Biochemist: The target is ribosomal protein L25 (general stress protein Ctc) from Clostridium cadaveris, possibly just one domain of it.

Target: MEAKTFKVYQRTKNEKINQLRKNKEIPCVIYGKSLEQSLLIKIDKSELIRMLNSKNVNSLITFRLNRKRLKCLIKEVQKDNNHDILHIDLLCLNKKKVVI

Starting nanobody: QVQLQESGGGLVQAGGSLRLSCAASRSIFDFNGINWYRQPPGMQRELVATINRRGSTYYADSVKGRFTISRDRARNTVYLQMNSLKPEDTGVYYCNAVGLDSASDQYEQYWGQGTQVTVSS

How does the nanobody sit?

Structural biologist: Its CDR2 meets the target's strand residues Tyr31, Lys75 and Glu76, CDR3 reaches Lys16, Ile17 and His87, and the framework leans on the Glu36 to Ser38 loop. Numbering is sequential along each chain, without an antibody scheme. All structures and binding effects here are computed, with nothing measured.

Biochemist: True or false: changing the binder's tyrosine 58 to serine and aspartate 105 to glycine favors binding. They rest on the target's Leu91 and Lys16, respectively.

Structural biologist: False; predicted binding weakens. Gly105 keeps a backbone hydrogen bond to the target's Ile17 but loses Lys16, and Ser58 only grazes Leu91. The smaller residues probably cover too little surface.

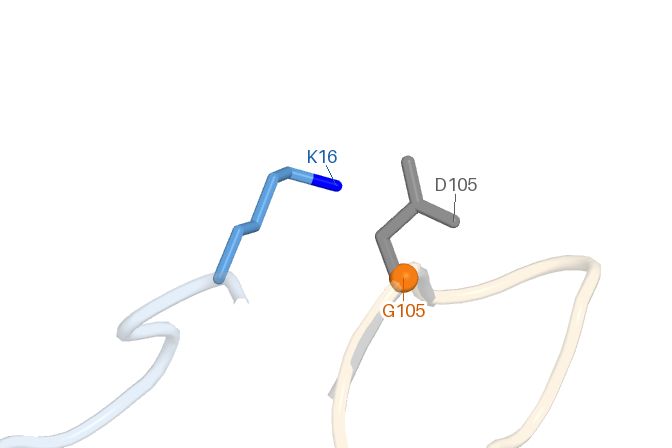
Aspartate 105 to glycine near Lys16, with the old side chain gray, the new orange and target residues blue. Throughout, dashed lines are the polar contacts of just the one model drawn; only those that persist from model to model count as bonds in the text.

Biochemist: Is tyrosine 107 to leucine with glutamine 109 to glutamate an improvement? The tyrosine lies against the target's Ile17, Pro27 and His87; the glutamine hydrogen-bonds to its Ser38 backbone.

Structural biologist: No, a large predicted step backward, with no reliable placement on the target. Leucine may not replace the broad ring, and glutamate cannot donate that hydrogen bond.

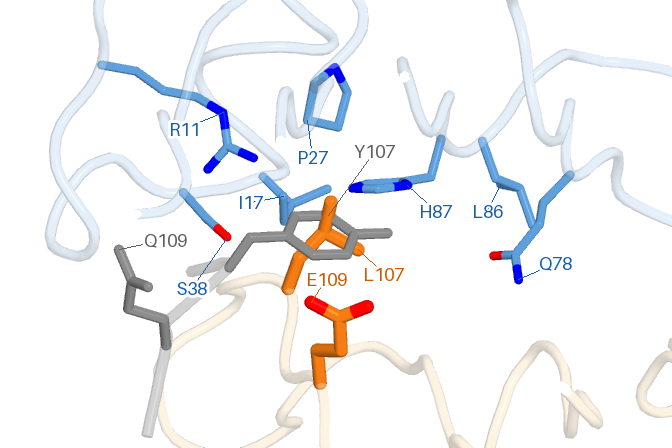
Tyrosine 107 to leucine and glutamine 109 to glutamate, with the target's Ile17, Pro27, Ser38 and His87.

Biochemist: Suppose we change leucine 100 to glycine and tyrosine 107 to histidine. Both touch the target's Ile17.

Structural biologist: Predicted binding falls sharply, and the pose becomes uncertain. Together they plausibly strip hydrophobic cover from Ile17.

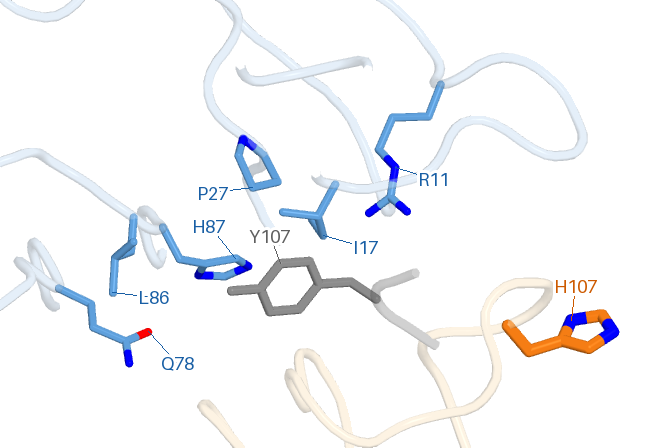
Tyrosine 107 to histidine, overlaid on the current lead's pose, with the target's Ile17, Pro27 and His87.

Biochemist: True or false: arginine 53 to lysine with arginine 54 to tyrosine helps. Both arginines form salt bridges with the target's Glu76.

Structural biologist: False; the model strongly disfavors it and settles on no clear arrangement. Less positive charge facing Glu76 could be responsible.

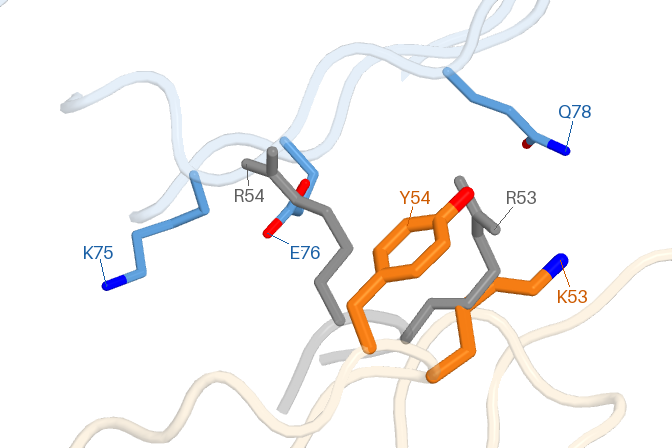
Arginine 53 to lysine and arginine 54 to tyrosine, with the target's Lys75, Glu76 and Gln78.

Biochemist: Does asparagine 32 to aspartate with tyrosine 58 to aspartate beat the current lead? Asn32 hydrogen-bonds to the target's Gln78 and His87, while Tyr58 covers Leu91.

Structural biologist: No, it is predicted to be far worse, without a dependable pose. Asp32 would lack the amide's hydrogen-bond donor and sit near the target's Asp89, a possible repulsion.

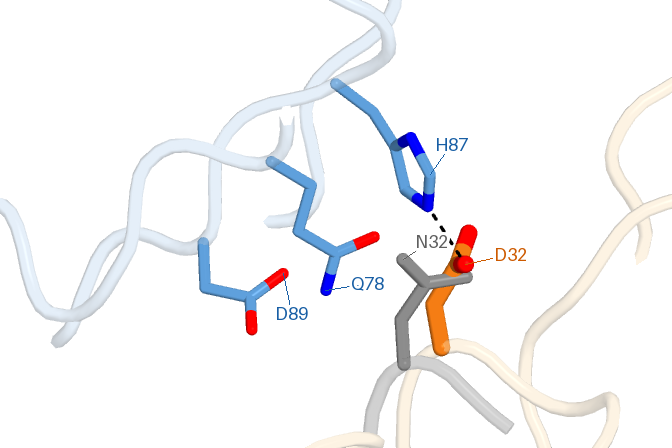
Asparagine 32 to aspartate, with the target's Gln78, His87 and Asp89.

Biochemist: What if we change threonine 50 to tyrosine and tyrosine 107 to valine? The threonine touches the target's Tyr31, the tyrosine its Ile17 patch.

Structural biologist: Binding would probably weaken greatly. The docking is unclear, but crowding at 50 and a gap at 107 are both plausible.

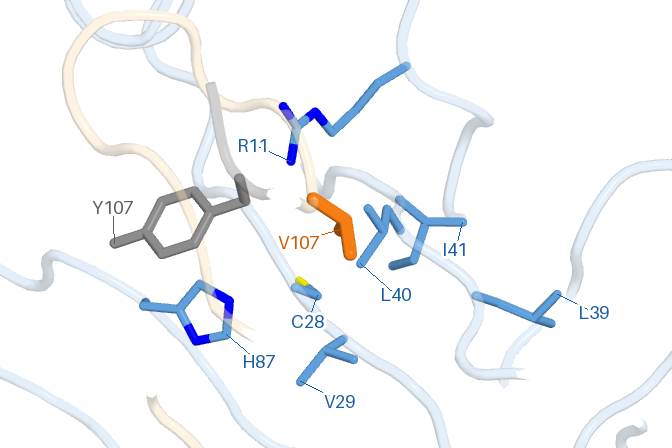
Tyrosine 107 to valine, overlaid on the current lead's pose, with the target's Arg11, Val29, Leu40 and His87.

Biochemist: True or false: arginine 54 to tyrosine with tyrosine 58 to glutamate favors binding. The old residues meet the target's Glu76 and Leu91.

Structural biologist: False; predicted binding is much poorer, with no trustworthy pose. Tyr54 again cannot form a salt bridge to Glu76, though Glu58 may contribute.

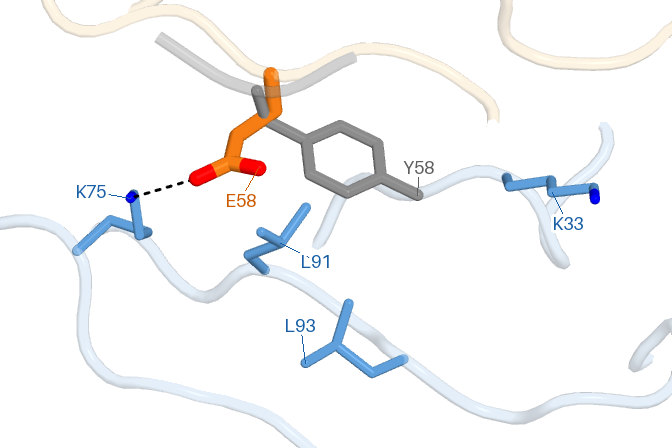
Tyrosine 58 to glutamate, with the target's Lys33, Lys75 and Leu91.

Biochemist: Is tyrosine 58 to methionine with tyrosine 107 to aspartate better? Those rings lie on the target's Leu91 and Ile17 patch, respectively.

Structural biologist: No, a major setback in the prediction, and the binder's position is unresolved. A short, charged side chain probably suits Ile17 and Pro27 poorly.

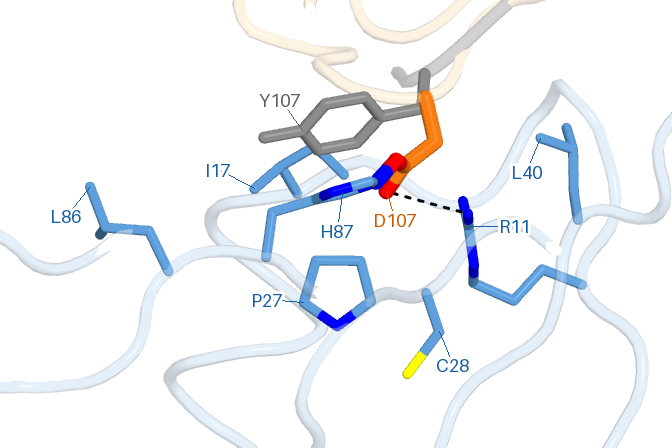
Tyrosine 107 to aspartate, with the target's Arg11, Ile17, Pro27 and His87.

Biochemist: Suppose we introduce tyrosine 58 to aspartate and glutamine 109 to glycine, where the binder touches the target's Leu91 and Ser38.

Structural biologist: Expected binding drops steeply, and no convincing complex emerges. Glycine leaves no side chain for Ser38, but the two effects cannot be separated.

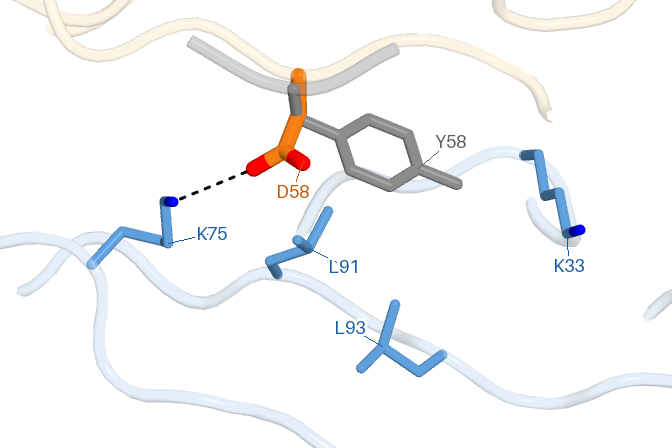
Tyrosine 58 to aspartate, with the target's Lys33, Lys75 and Leu91.

Biochemist: True or false: tyrosine 58 to aspartate with leucine 100 to phenylalanine helps. The old residues rest on the target's Leu91 and Ile17.

Structural biologist: True; the predicted gain is large, and this candidate becomes the current lead. Asp58 forms a salt bridge with the target's Lys75 while still touching Leu91, and Phe100 covers Ile17. The binder's Asp61 also pairs with Lys33, and its Asp105 gains Ile17 packing and a hydrogen bond to the Asn18 backbone. Charge pairing and a broader hydrophobic face may both help. Asp58 fared badly alongside other changes, so its company evidently matters.

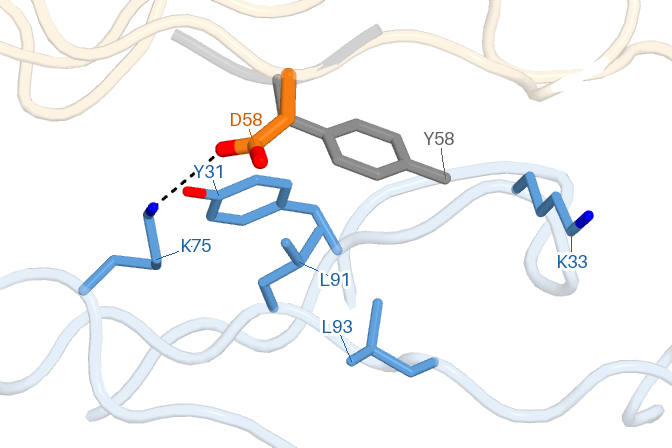
Tyrosine 58 to aspartate, with the target's Tyr31, Lys33, Lys75 and Leu91.

Biochemist: Does asparagine 52 to leucine with arginine 54 to lysine improve on that? Asn52 only brushes the target's Lys75; Arg54 pairs with Glu76.

Structural biologist: Yes, a predicted improvement, and both changes carry forward. Leu52 nestles against the target's Tyr31, Glu76 and Asp89. Lys54 touches Glu76 and hydrogen-bonds to it through its own backbone, and Asp58 gains a hydrogen bond to Tyr31. The added packing may outweigh the loss of the Glu76 salt bridges and of the binder's Ser56 bond to Lys75.

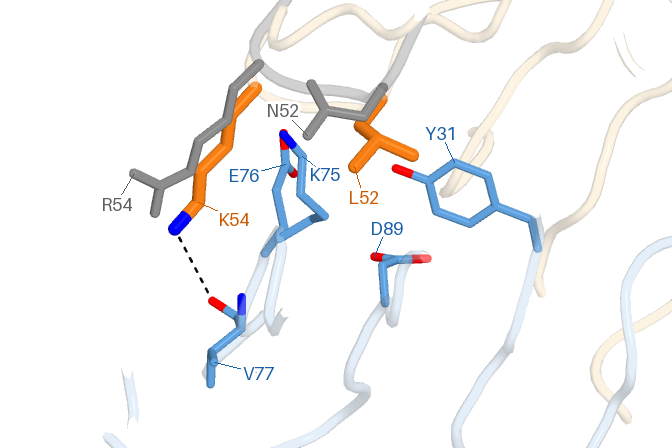
Asparagine 52 to leucine and arginine 54 to lysine, with the target's Tyr31, Glu76 and Asp89.

Biochemist: What happens with asparagine 32 to histidine and aspartate 58 to threonine? Asn32 bonds to the target's Gln78 and His87, Asp58 to Tyr31 and Lys75.

Structural biologist: Modelled binding weakens greatly. His32 preserves the asparagine's contacts, whereas Thr58 merely rests on Lys75 and Leu91. The lost salt bridge and hydrogen bond at 58 are the likelier cause.

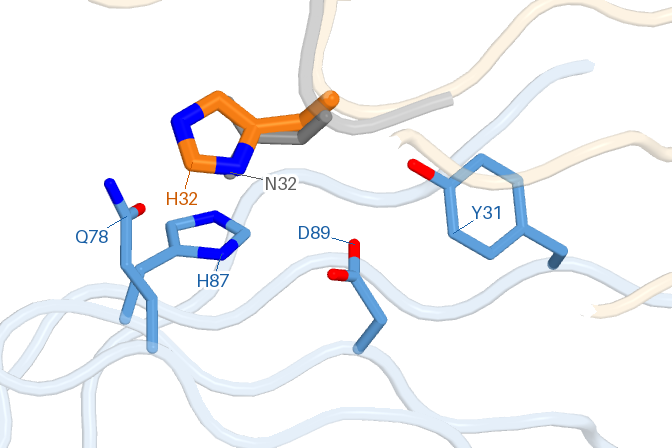
Asparagine 32 to histidine, with the target's Gln78, His87 and Asp89.

Biochemist: True or false: arginine 53 to phenylalanine with tyrosine 107 to glutamine favors binding. Arg53 now just skims the target's Glu76 and Gln78; Tyr107 touches Arg11, Ile17, Pro27 and His87.

Structural biologist: False; it is heavily disfavored in the prediction, and the pose is doubtful. Flexible, polar glutamine probably cannot match the ring's packing, and Phe53 removes a charge near Glu76.

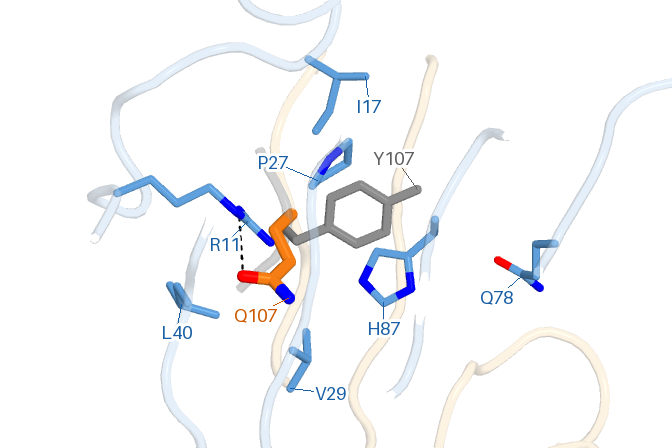
Tyrosine 107 to glutamine, with the target's Arg11, Ile17, Pro27 and His87.

Biochemist: Is aspartate 105 to phenylalanine with glutamate 108 to phenylalanine an advance? Asp105 holds the target's Lys16 to Asn18 stretch, while Glu108 hardly reaches Leu40.

Structural biologist: No, the computed result is far worse, with no settled placement. A bulky ring at 105 may disrupt the close polar fit.

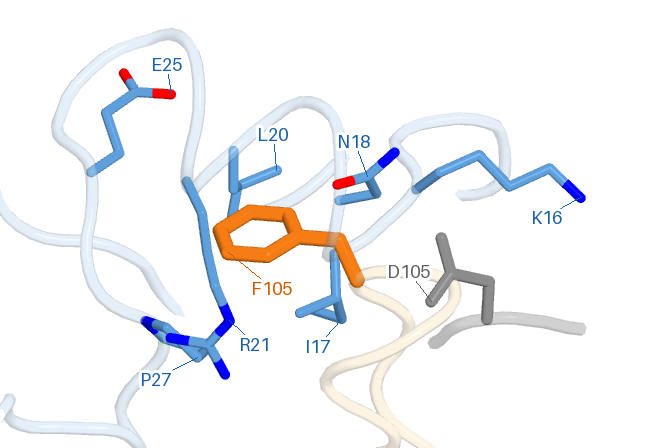
Aspartate 105 to phenylalanine, overlaid on the current lead's pose, with the target's Lys16, Ile17 and Asn18.

Biochemist: Suppose we change leucine 52 to valine and tyrosine 107 to histidine. The leucine meets the target's Tyr31, Glu76 and Asp89, the tyrosine its Ile17 patch.

Structural biologist: Binding is expected to suffer badly, and the model cannot place the binder reliably. Both replacements are smaller and may leave gaps.

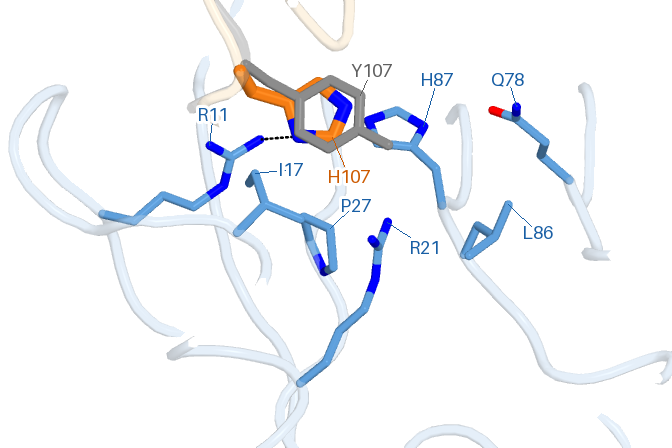
Tyrosine 107 to histidine, with the target's Arg11, Ile17, Pro27 and His87.

Biochemist: True or false: threonine 50 to serine with aspartate 105 to glutamate helps. The old residues touch the target's Tyr31 and its Lys16 to Asn18 stretch.

Structural biologist: False; predicted binding declines sharply. Ser50 still touches Tyr31, and Glu105 even gains a salt bridge to Lys16. However, the hydrogen bond to Asn18 disappears, as does the binder's Ser104 backbone bond to Lys16. The longer side chain may unsettle the loop.

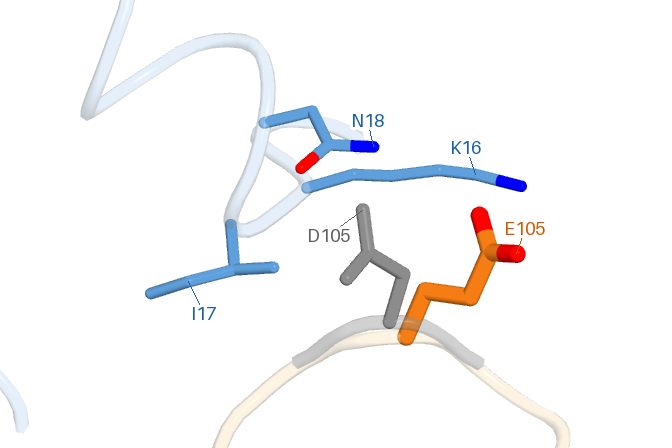
Aspartate 105 to glutamate, with the target's Lys16, Ile17 and Asn18.

Biochemist: Does leucine 52 to isoleucine with tyrosine 107 to phenylalanine beat the current lead? These again face the target's Tyr31 and Ile17 patches.

Structural biologist: No, a large predicted loss, with the docking uncertain. The contacts do not explain it; either the altered branching or the missing hydroxyl could matter.

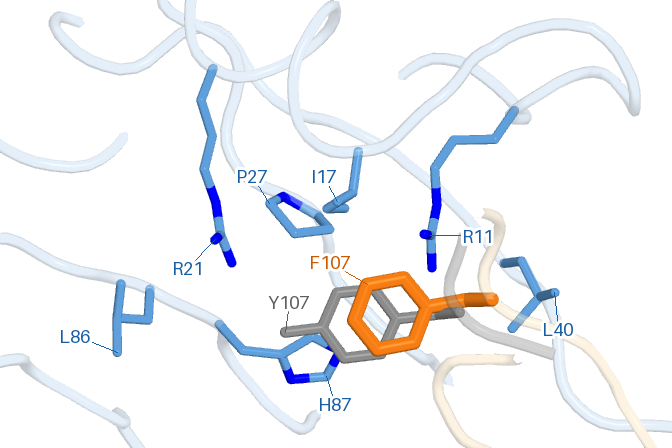
Tyrosine 107 to phenylalanine, with the target's Arg11, Ile17, Pro27 and His87.

Biochemist: What if we change glycine 33 to leucine and glutamine 109 to leucine? The glycine makes no consistent contact; the glutamine bonds to the target's Ser38 backbone.

Structural biologist: Binding would likely improve, making this the current lead. Leu33 reaches the target's Val29 and Tyr31, and the binder's Val98 regains Val29. Leu109 trades the hydrogen bond for packing against Gln37 and Ser38. The added nonpolar contact probably outweighs that bond and the framework's lost packing on Glu36, though neither change is tested alone.

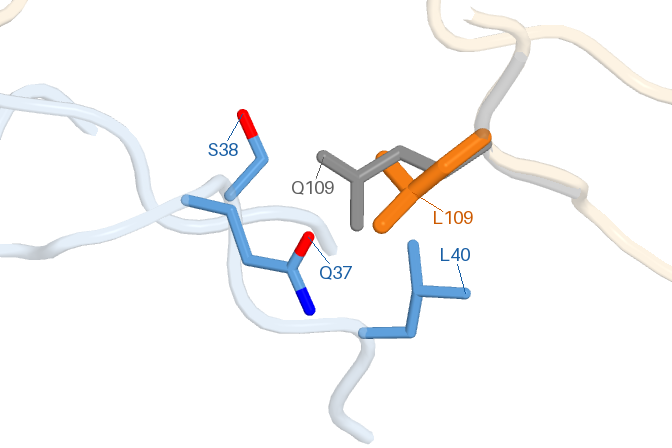
Glutamine 109 to leucine, with the target's Gln37, Ser38 and Leu40.

Biochemist: True or false: threonine 50 to valine with aspartate 105 to asparagine favors binding. Thr50 touches the target's Tyr31, and Asp105 its Lys16, Ile17 and Asn18.

Structural biologist: False; the prediction is weaker. Val50 keeps Tyr31, but Asn105 retains only the backbone bond to Ile17, and the binder's Leu52 loses Asp89. Aspartate's charge and short reach may both matter here.

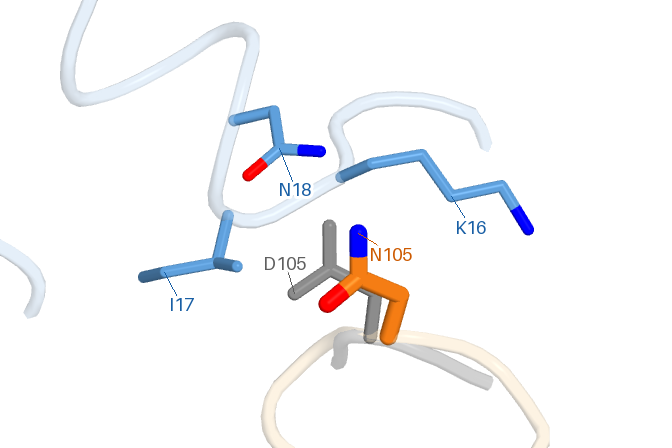
Aspartate 105 to asparagine, with the target's Lys16, Ile17 and Asn18.

Biochemist: Which design comes out best?

Structural biologist: The one carrying Leu33, Leu52, Lys54, Asp58, Phe100 and Leu109. It is predicted to bind far better than the start, with a confidently modelled interface.

Final nanobody: QVQLQESGGGLVQAGGSLRLSCAASRSIFDFNLINWYRQPPGMQRELVATILRKGSTDYADSVKGRFTISRDRARNTVYLQMNSLKPEDTGVYYCNAVGFDSASDQYELYWGQGTQVTVSS

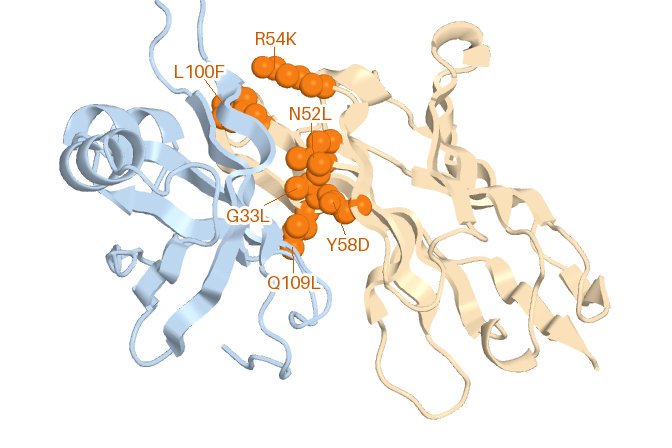
The final complex, target pale blue and binder pale orange, with side chains that differ from the start as orange spheres.

Biochemist: So what does this target want from a binder?

Structural biologist: The predictions favor hydrophobic cover bordered by well-placed polar groups, although paired changes leave individual credit uncertain. Leucines at binder positions 33 and 52, with Thr50, surround the target's Tyr31. Phe100 and Tyr107 cover its Ile17, and Leu109 lies along Gln37 and Ser38.

Among polar positions, they favor Asp58 facing the target's Lys75 and Tyr31, Asn32 bonding to Gln78 and His87, and Asp105 against Lys16 to Asn18. Positive side chains at 53 and 54 suit Glu76, with which Arg53 again forms a salt bridge in the final model.

They argue against replacing Tyr107 or Asp105, even conservatively, since every candidate that did so lost ground. Aromatic rings at 53 or 54, and glycine at 100 or 109, also look best avoided.